The target is a GNAT family acetyltransferase from Eubacteriales.

Target sequence: MVERIDLFHLPFYKKEVFTGSDRGLRFWIGRAEIPGGAEEAPAETVLRVIVWPEPFALKHTEDEKKKSREFPFSEEGLDQAYDWIMGDGRNLILQ

Starting binder: SEEEPRRELFDESLRNLRSFRRFVAREARDPGTERILRRQFRNMLRRLRRRFGGNSEYAREFRRF

All structures and effects on binding here come from a structure prediction model, so they are plausible estimates rather than measurements.

Q: Binder E12, in the first helix, rests against target T19 and forms a salt bridge with target R26. What does E12H do?

A: Predicted affinity decreases, and the starting design remains the running best. The binder can no longer be placed reliably, perhaps because histidine lacks the negative charge that pairs with the arginine.

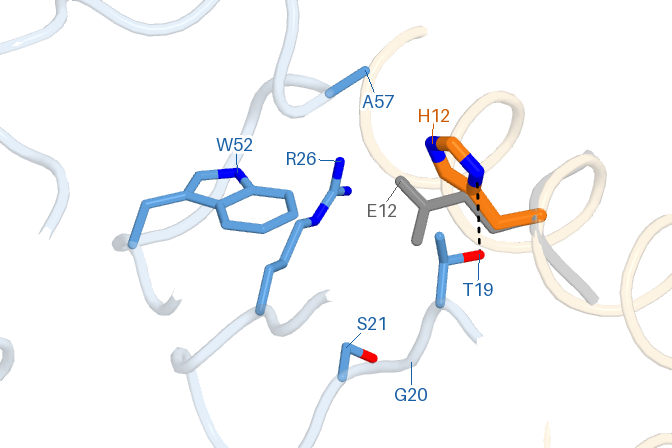
E12H, with the old side chain in gray, the new one in orange, and target residues including T19 and R26 in blue. The close-ups each come from a single predicted structure, whose polar contacts are dashed; some don't hold up in repeat predictions, and the text doesn't count them.

Q: Binder N16 touches target F18 and hydrogen-bonds to the backbone of target T19. How does N16Y fare?

A: It is expected to be a weaker binder, and its position on the target is uncertain. A bulky tyrosine probably cannot reproduce the short amide's backbone hydrogen bond.

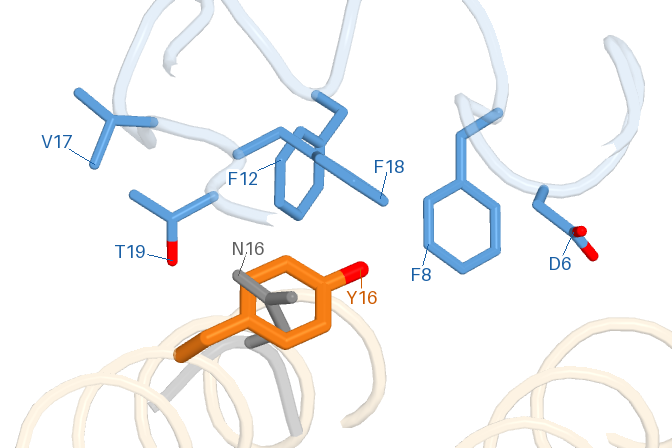
N16Y beside target V17, F18 and T19.

Q: In the second helix, binder R47 forms a salt bridge with target D6. What happens with R47S?

A: Predicted affinity is about unchanged, and the substitution is not kept. Serine makes no lasting contact, and binder E8 loses its hydrogen bond to the backbone of target A57. The salt bridge seems dispensable in this design.

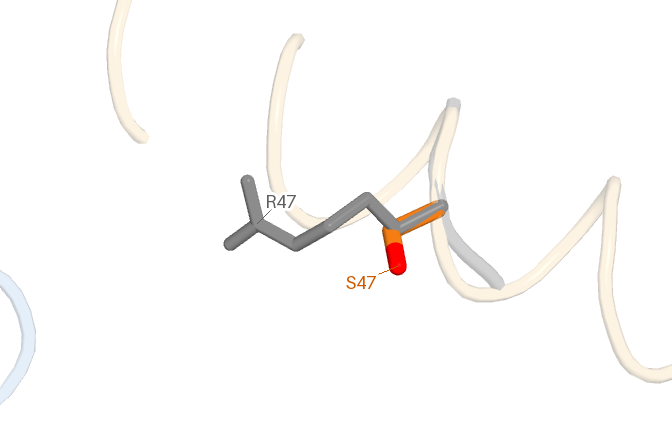
R47S, with the old binder laid onto the new pose and no target residue near enough to draw.

Q: What if N16H puts a histidine where the asparagine meets target F18 and the T19 backbone?

A: Predicted affinity decreases, and no dependable binding arrangement emerges. Histidine can form hydrogen bonds, but its ring presumably presents them in a different geometry from the amide.

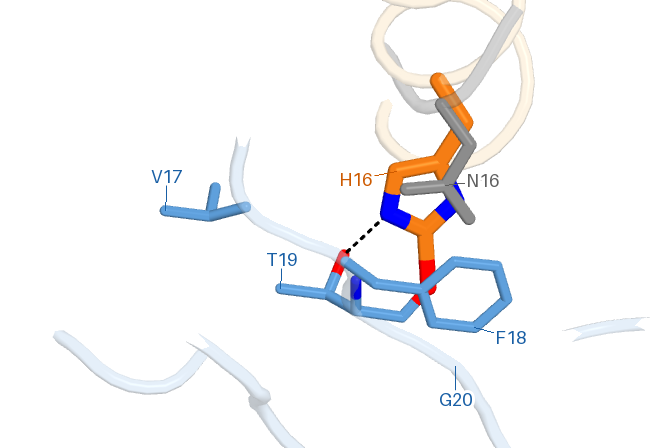
N16H near target F18, T19 and G20.

Q: The binder's own R26 forms a salt bridge with target E16 while lying against the like-charged target K15. What follows from R26L?

A: A weaker binder is expected, with no clear placement. Leucine removes the possible repulsion, but losing the salt bridge may cost more.

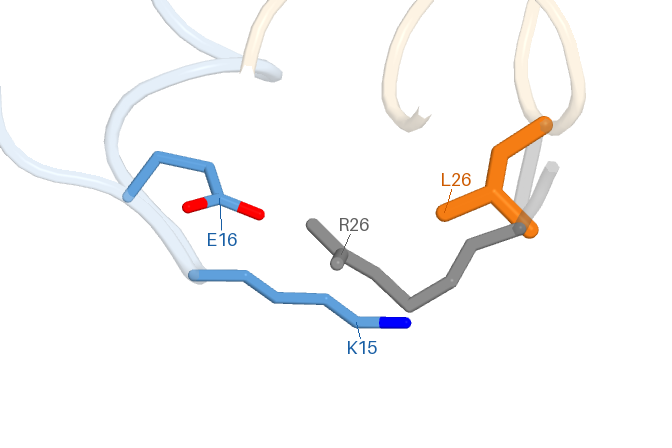
Binder substitution R26L beside target K15 and E16.

Q: Binder F23 sits against target P11 and F12. What is the effect of F23H?

A: Predicted affinity increases, making this the running best. Histidine keeps the same neighbours, and binder R26 now also presses against target E16. The smaller, more polar ring may let this part of the helix settle better, though its own contacts do not explain the gain.

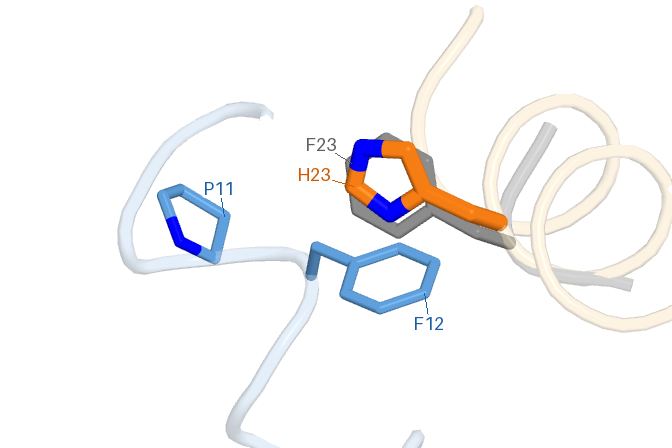
F23H against target P11 and F12.

Q: With F23H carried forward, binder R26 lies along target K15 and E16, pairing with the latter's charge. How does R26K compare?

A: Predicted affinity decreases sharply, and the binder's placement becomes unreliable. Positive charge alone seems insufficient. Taken with the leucine step, this suggests a need for arginine's reach or its broad, hydrogen-bonding guanidinium group.

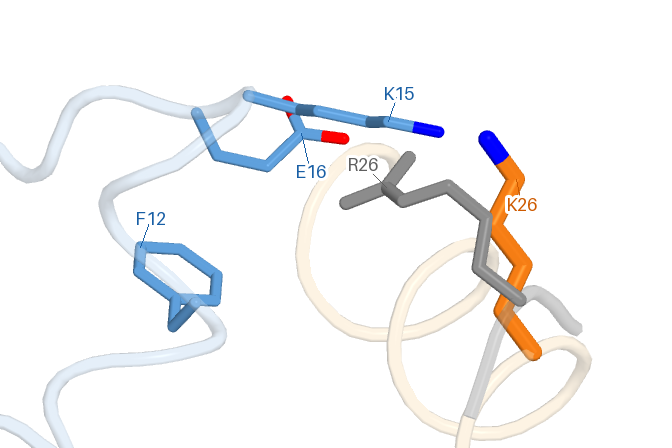
Binder substitution R26K with target F12, K15 and E16.

Q: In the running best, binder E12 touches target T19 and G20, hydrogen-bonds to the side chain and backbone of target S21, and pairs with target R26. What does E12W bring?

A: This variant is expected to be a weaker binder. Tryptophan covers all those residues and target W52, but without glutamate's hydrogen bonds or salt bridge. Binder S19 also loses its hydrogen bond to target E16, and binder Q40 its contact with target F8. Broader coverage apparently cannot replace matched polar interactions.

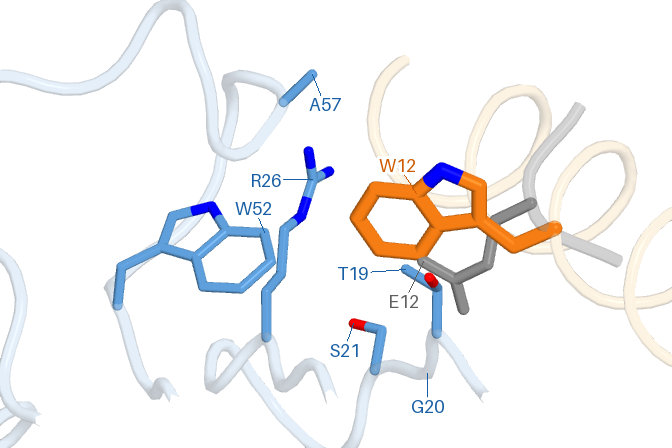
E12W among target T19, G20, S21, R26 and W52.

Q: Binder F20 nestles against the rings of target F8 and F12. What happens when F20W enlarges it?

A: Predicted affinity decreases. Tryptophan touches the same residues, so the contacts leave the cause open; its larger ring may fit less comfortably.

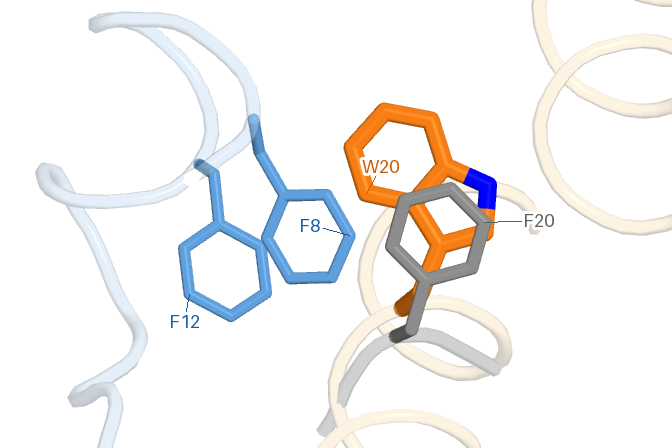
F20W against target F8 and F12.

Q: E12K reverses the charge of the binder glutamate that meets target T19, G20, S21 and R26. What should we expect?

A: The prediction is a much weaker binder, without a trustworthy bound position. Lysine would bring a positive charge toward target R26, probably turning attraction into repulsion.

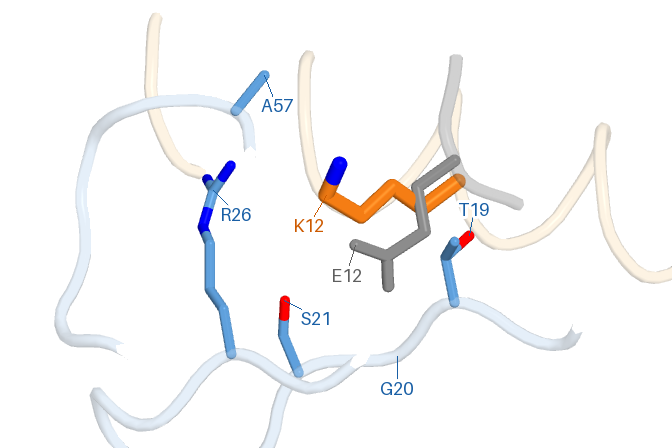
E12K near target T19, S21 and R26.

Q: Binder N43, in the second helix, has no consistent contact with the target. Does N43R change anything?

A: Predicted affinity increases, and F23H+N43R becomes the running best. Arginine forms a salt bridge with target D6, likely because it has both the length and the charge that asparagine lacks.

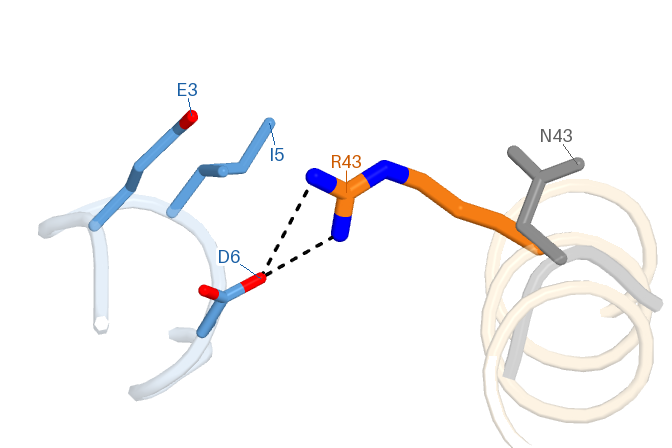
N43R with target E3, I5 and D6.

Q: Binder E8 now has a salt bridge to target R26 and a hydrogen bond to the backbone of target A57. Where does E8L lead?

A: It is expected to give a weaker binder. Leucine only grazes target P55, which is probably poor compensation for the lost polar interactions.

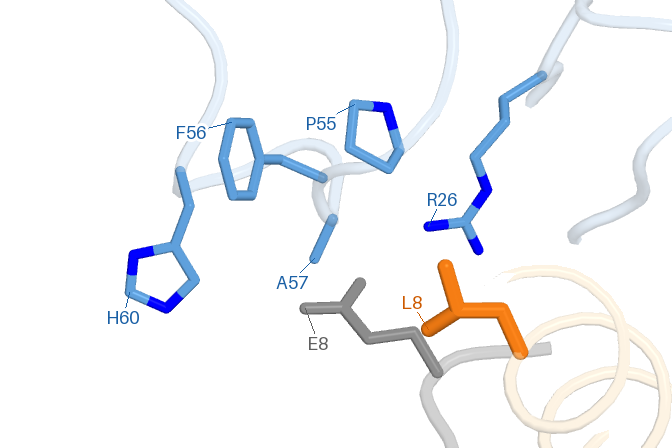
E8L near target R26, P55 and A57.

Q: Binder R47 still pairs with target D6, as binder R43 does. How does R47K turn out?

A: Predicted affinity increases, so the running best is now F23H+N43R+R47K. Lysine keeps the salt bridge, and no new contact accounts for the gain. Since serine was tolerated earlier, arginine seems unnecessary here, and lysine may share the aspartate with binder R43 more easily.

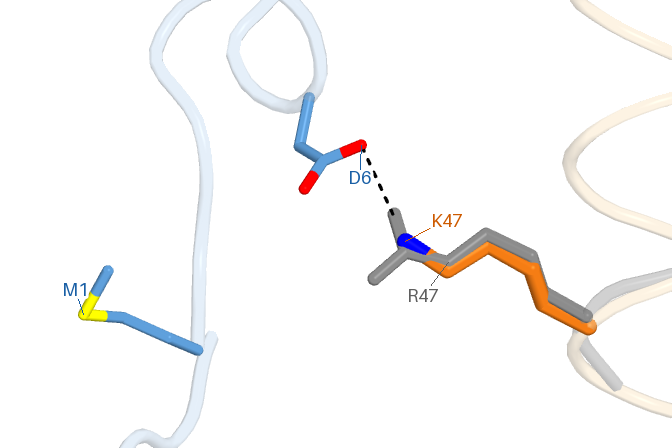
R47K beside target M1 and D6.

Q: Near the start of the first helix, binder P5 touches target P55. What comes of P5W?

A: A stronger binder is expected, and P5W joins the running best. Tryptophan retains contact with target P55 and extends to target R26 and E54. Its broad ring plausibly covers surface that proline cannot reach.

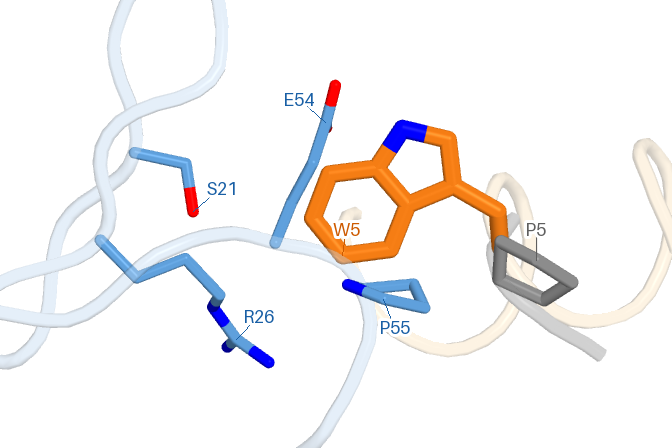
P5W with target R26, E54 and P55.

Q: F20M swaps the binder ring lying against target F8 and F12 for a flexible hydrophobic chain. What is the result?

A: Predicted affinity decreases, although methionine keeps the same partners. Together with the tryptophan step, this suggests that phenylalanine's particular size and shape matter beyond hydrophobicity.

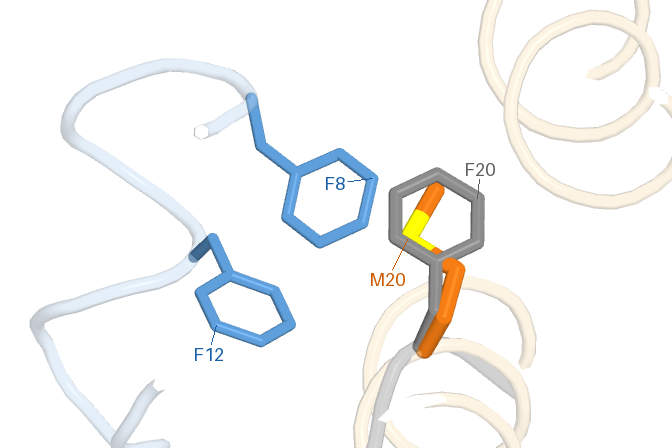
F20M beside target F8 and F12.

Q: Binder N16 still touches target F18 and hydrogen-bonds to the T19 backbone. How does N16M do?

A: It is expected to be a far weaker binder. Methionine contacts target F18 and T19 without the hydrogen bond, and binder Q40 loses its hold on target F8 and the I5 backbone. Binder E8 gains a hydrogen bond to the target A57 backbone, and binder K47 a salt bridge to target E3, but these apparently do not compensate. As with tyrosine and histidine, the missing amide is the likely cause.

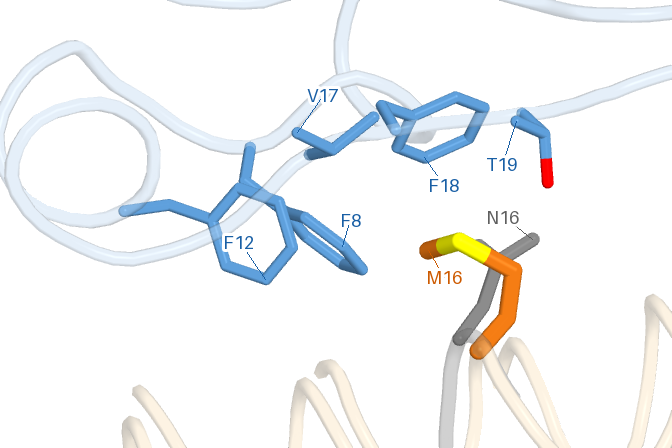
N16M near target V17, F18 and T19.

The overall best design is P5W+F23H+N43R+R47K. It is expected to be a far stronger binder than the start, and its interface is modelled with confidence.

Final sequence: SEEEWRRELFDESLRNLRSFRRHVAREARDPGTERILRRQFRRMLRKLRRRFGGNSEYAREFRRF

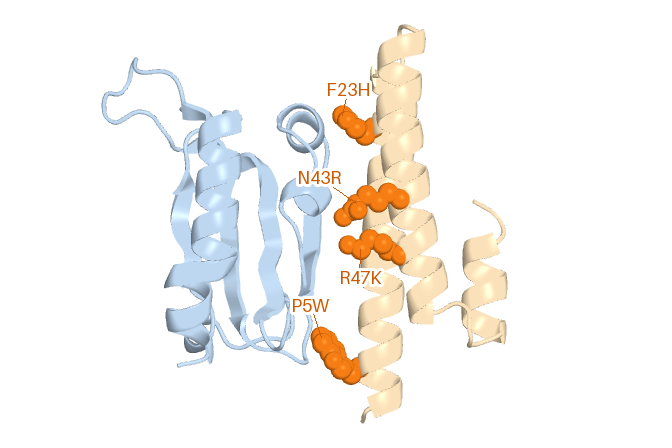
The whole final complex, with the target in pale blue, the binder in pale orange, and side chains that differ from the start as orange spheres.

What does this target want from a binder? Along the binder's first helix, the predictions favor precisely matched polar groups: glutamates at 8 and 12 facing target R26, asparagine at 16 bonding to the target T19 backbone, and arginine at 26 pairing with target E16. Binder S19 and R22 also engage that glutamate, though neither is varied. The preferred ring depends on the site: tryptophan at 5 against target R26, E54 and P55, phenylalanine at 20 against target F8 and F12, and histidine at 23 against target P11 and F12.

On the second helix, the predictions favor arginine at 43, reaching target E3 and D6, and lysine at 47, also pairing with target D6. The unvaried binder residues Q40 and M44 rest against target F8.

They disfavor trading the polar contacts at binder positions 8, 12, 16 and 26 for hydrophobic or aromatic side chains, or reshaping the phenylalanine at 20. The largest predicted losses come from reversing the charge at 12, placing methionine at 16, and making the seemingly conservative change to lysine at 26.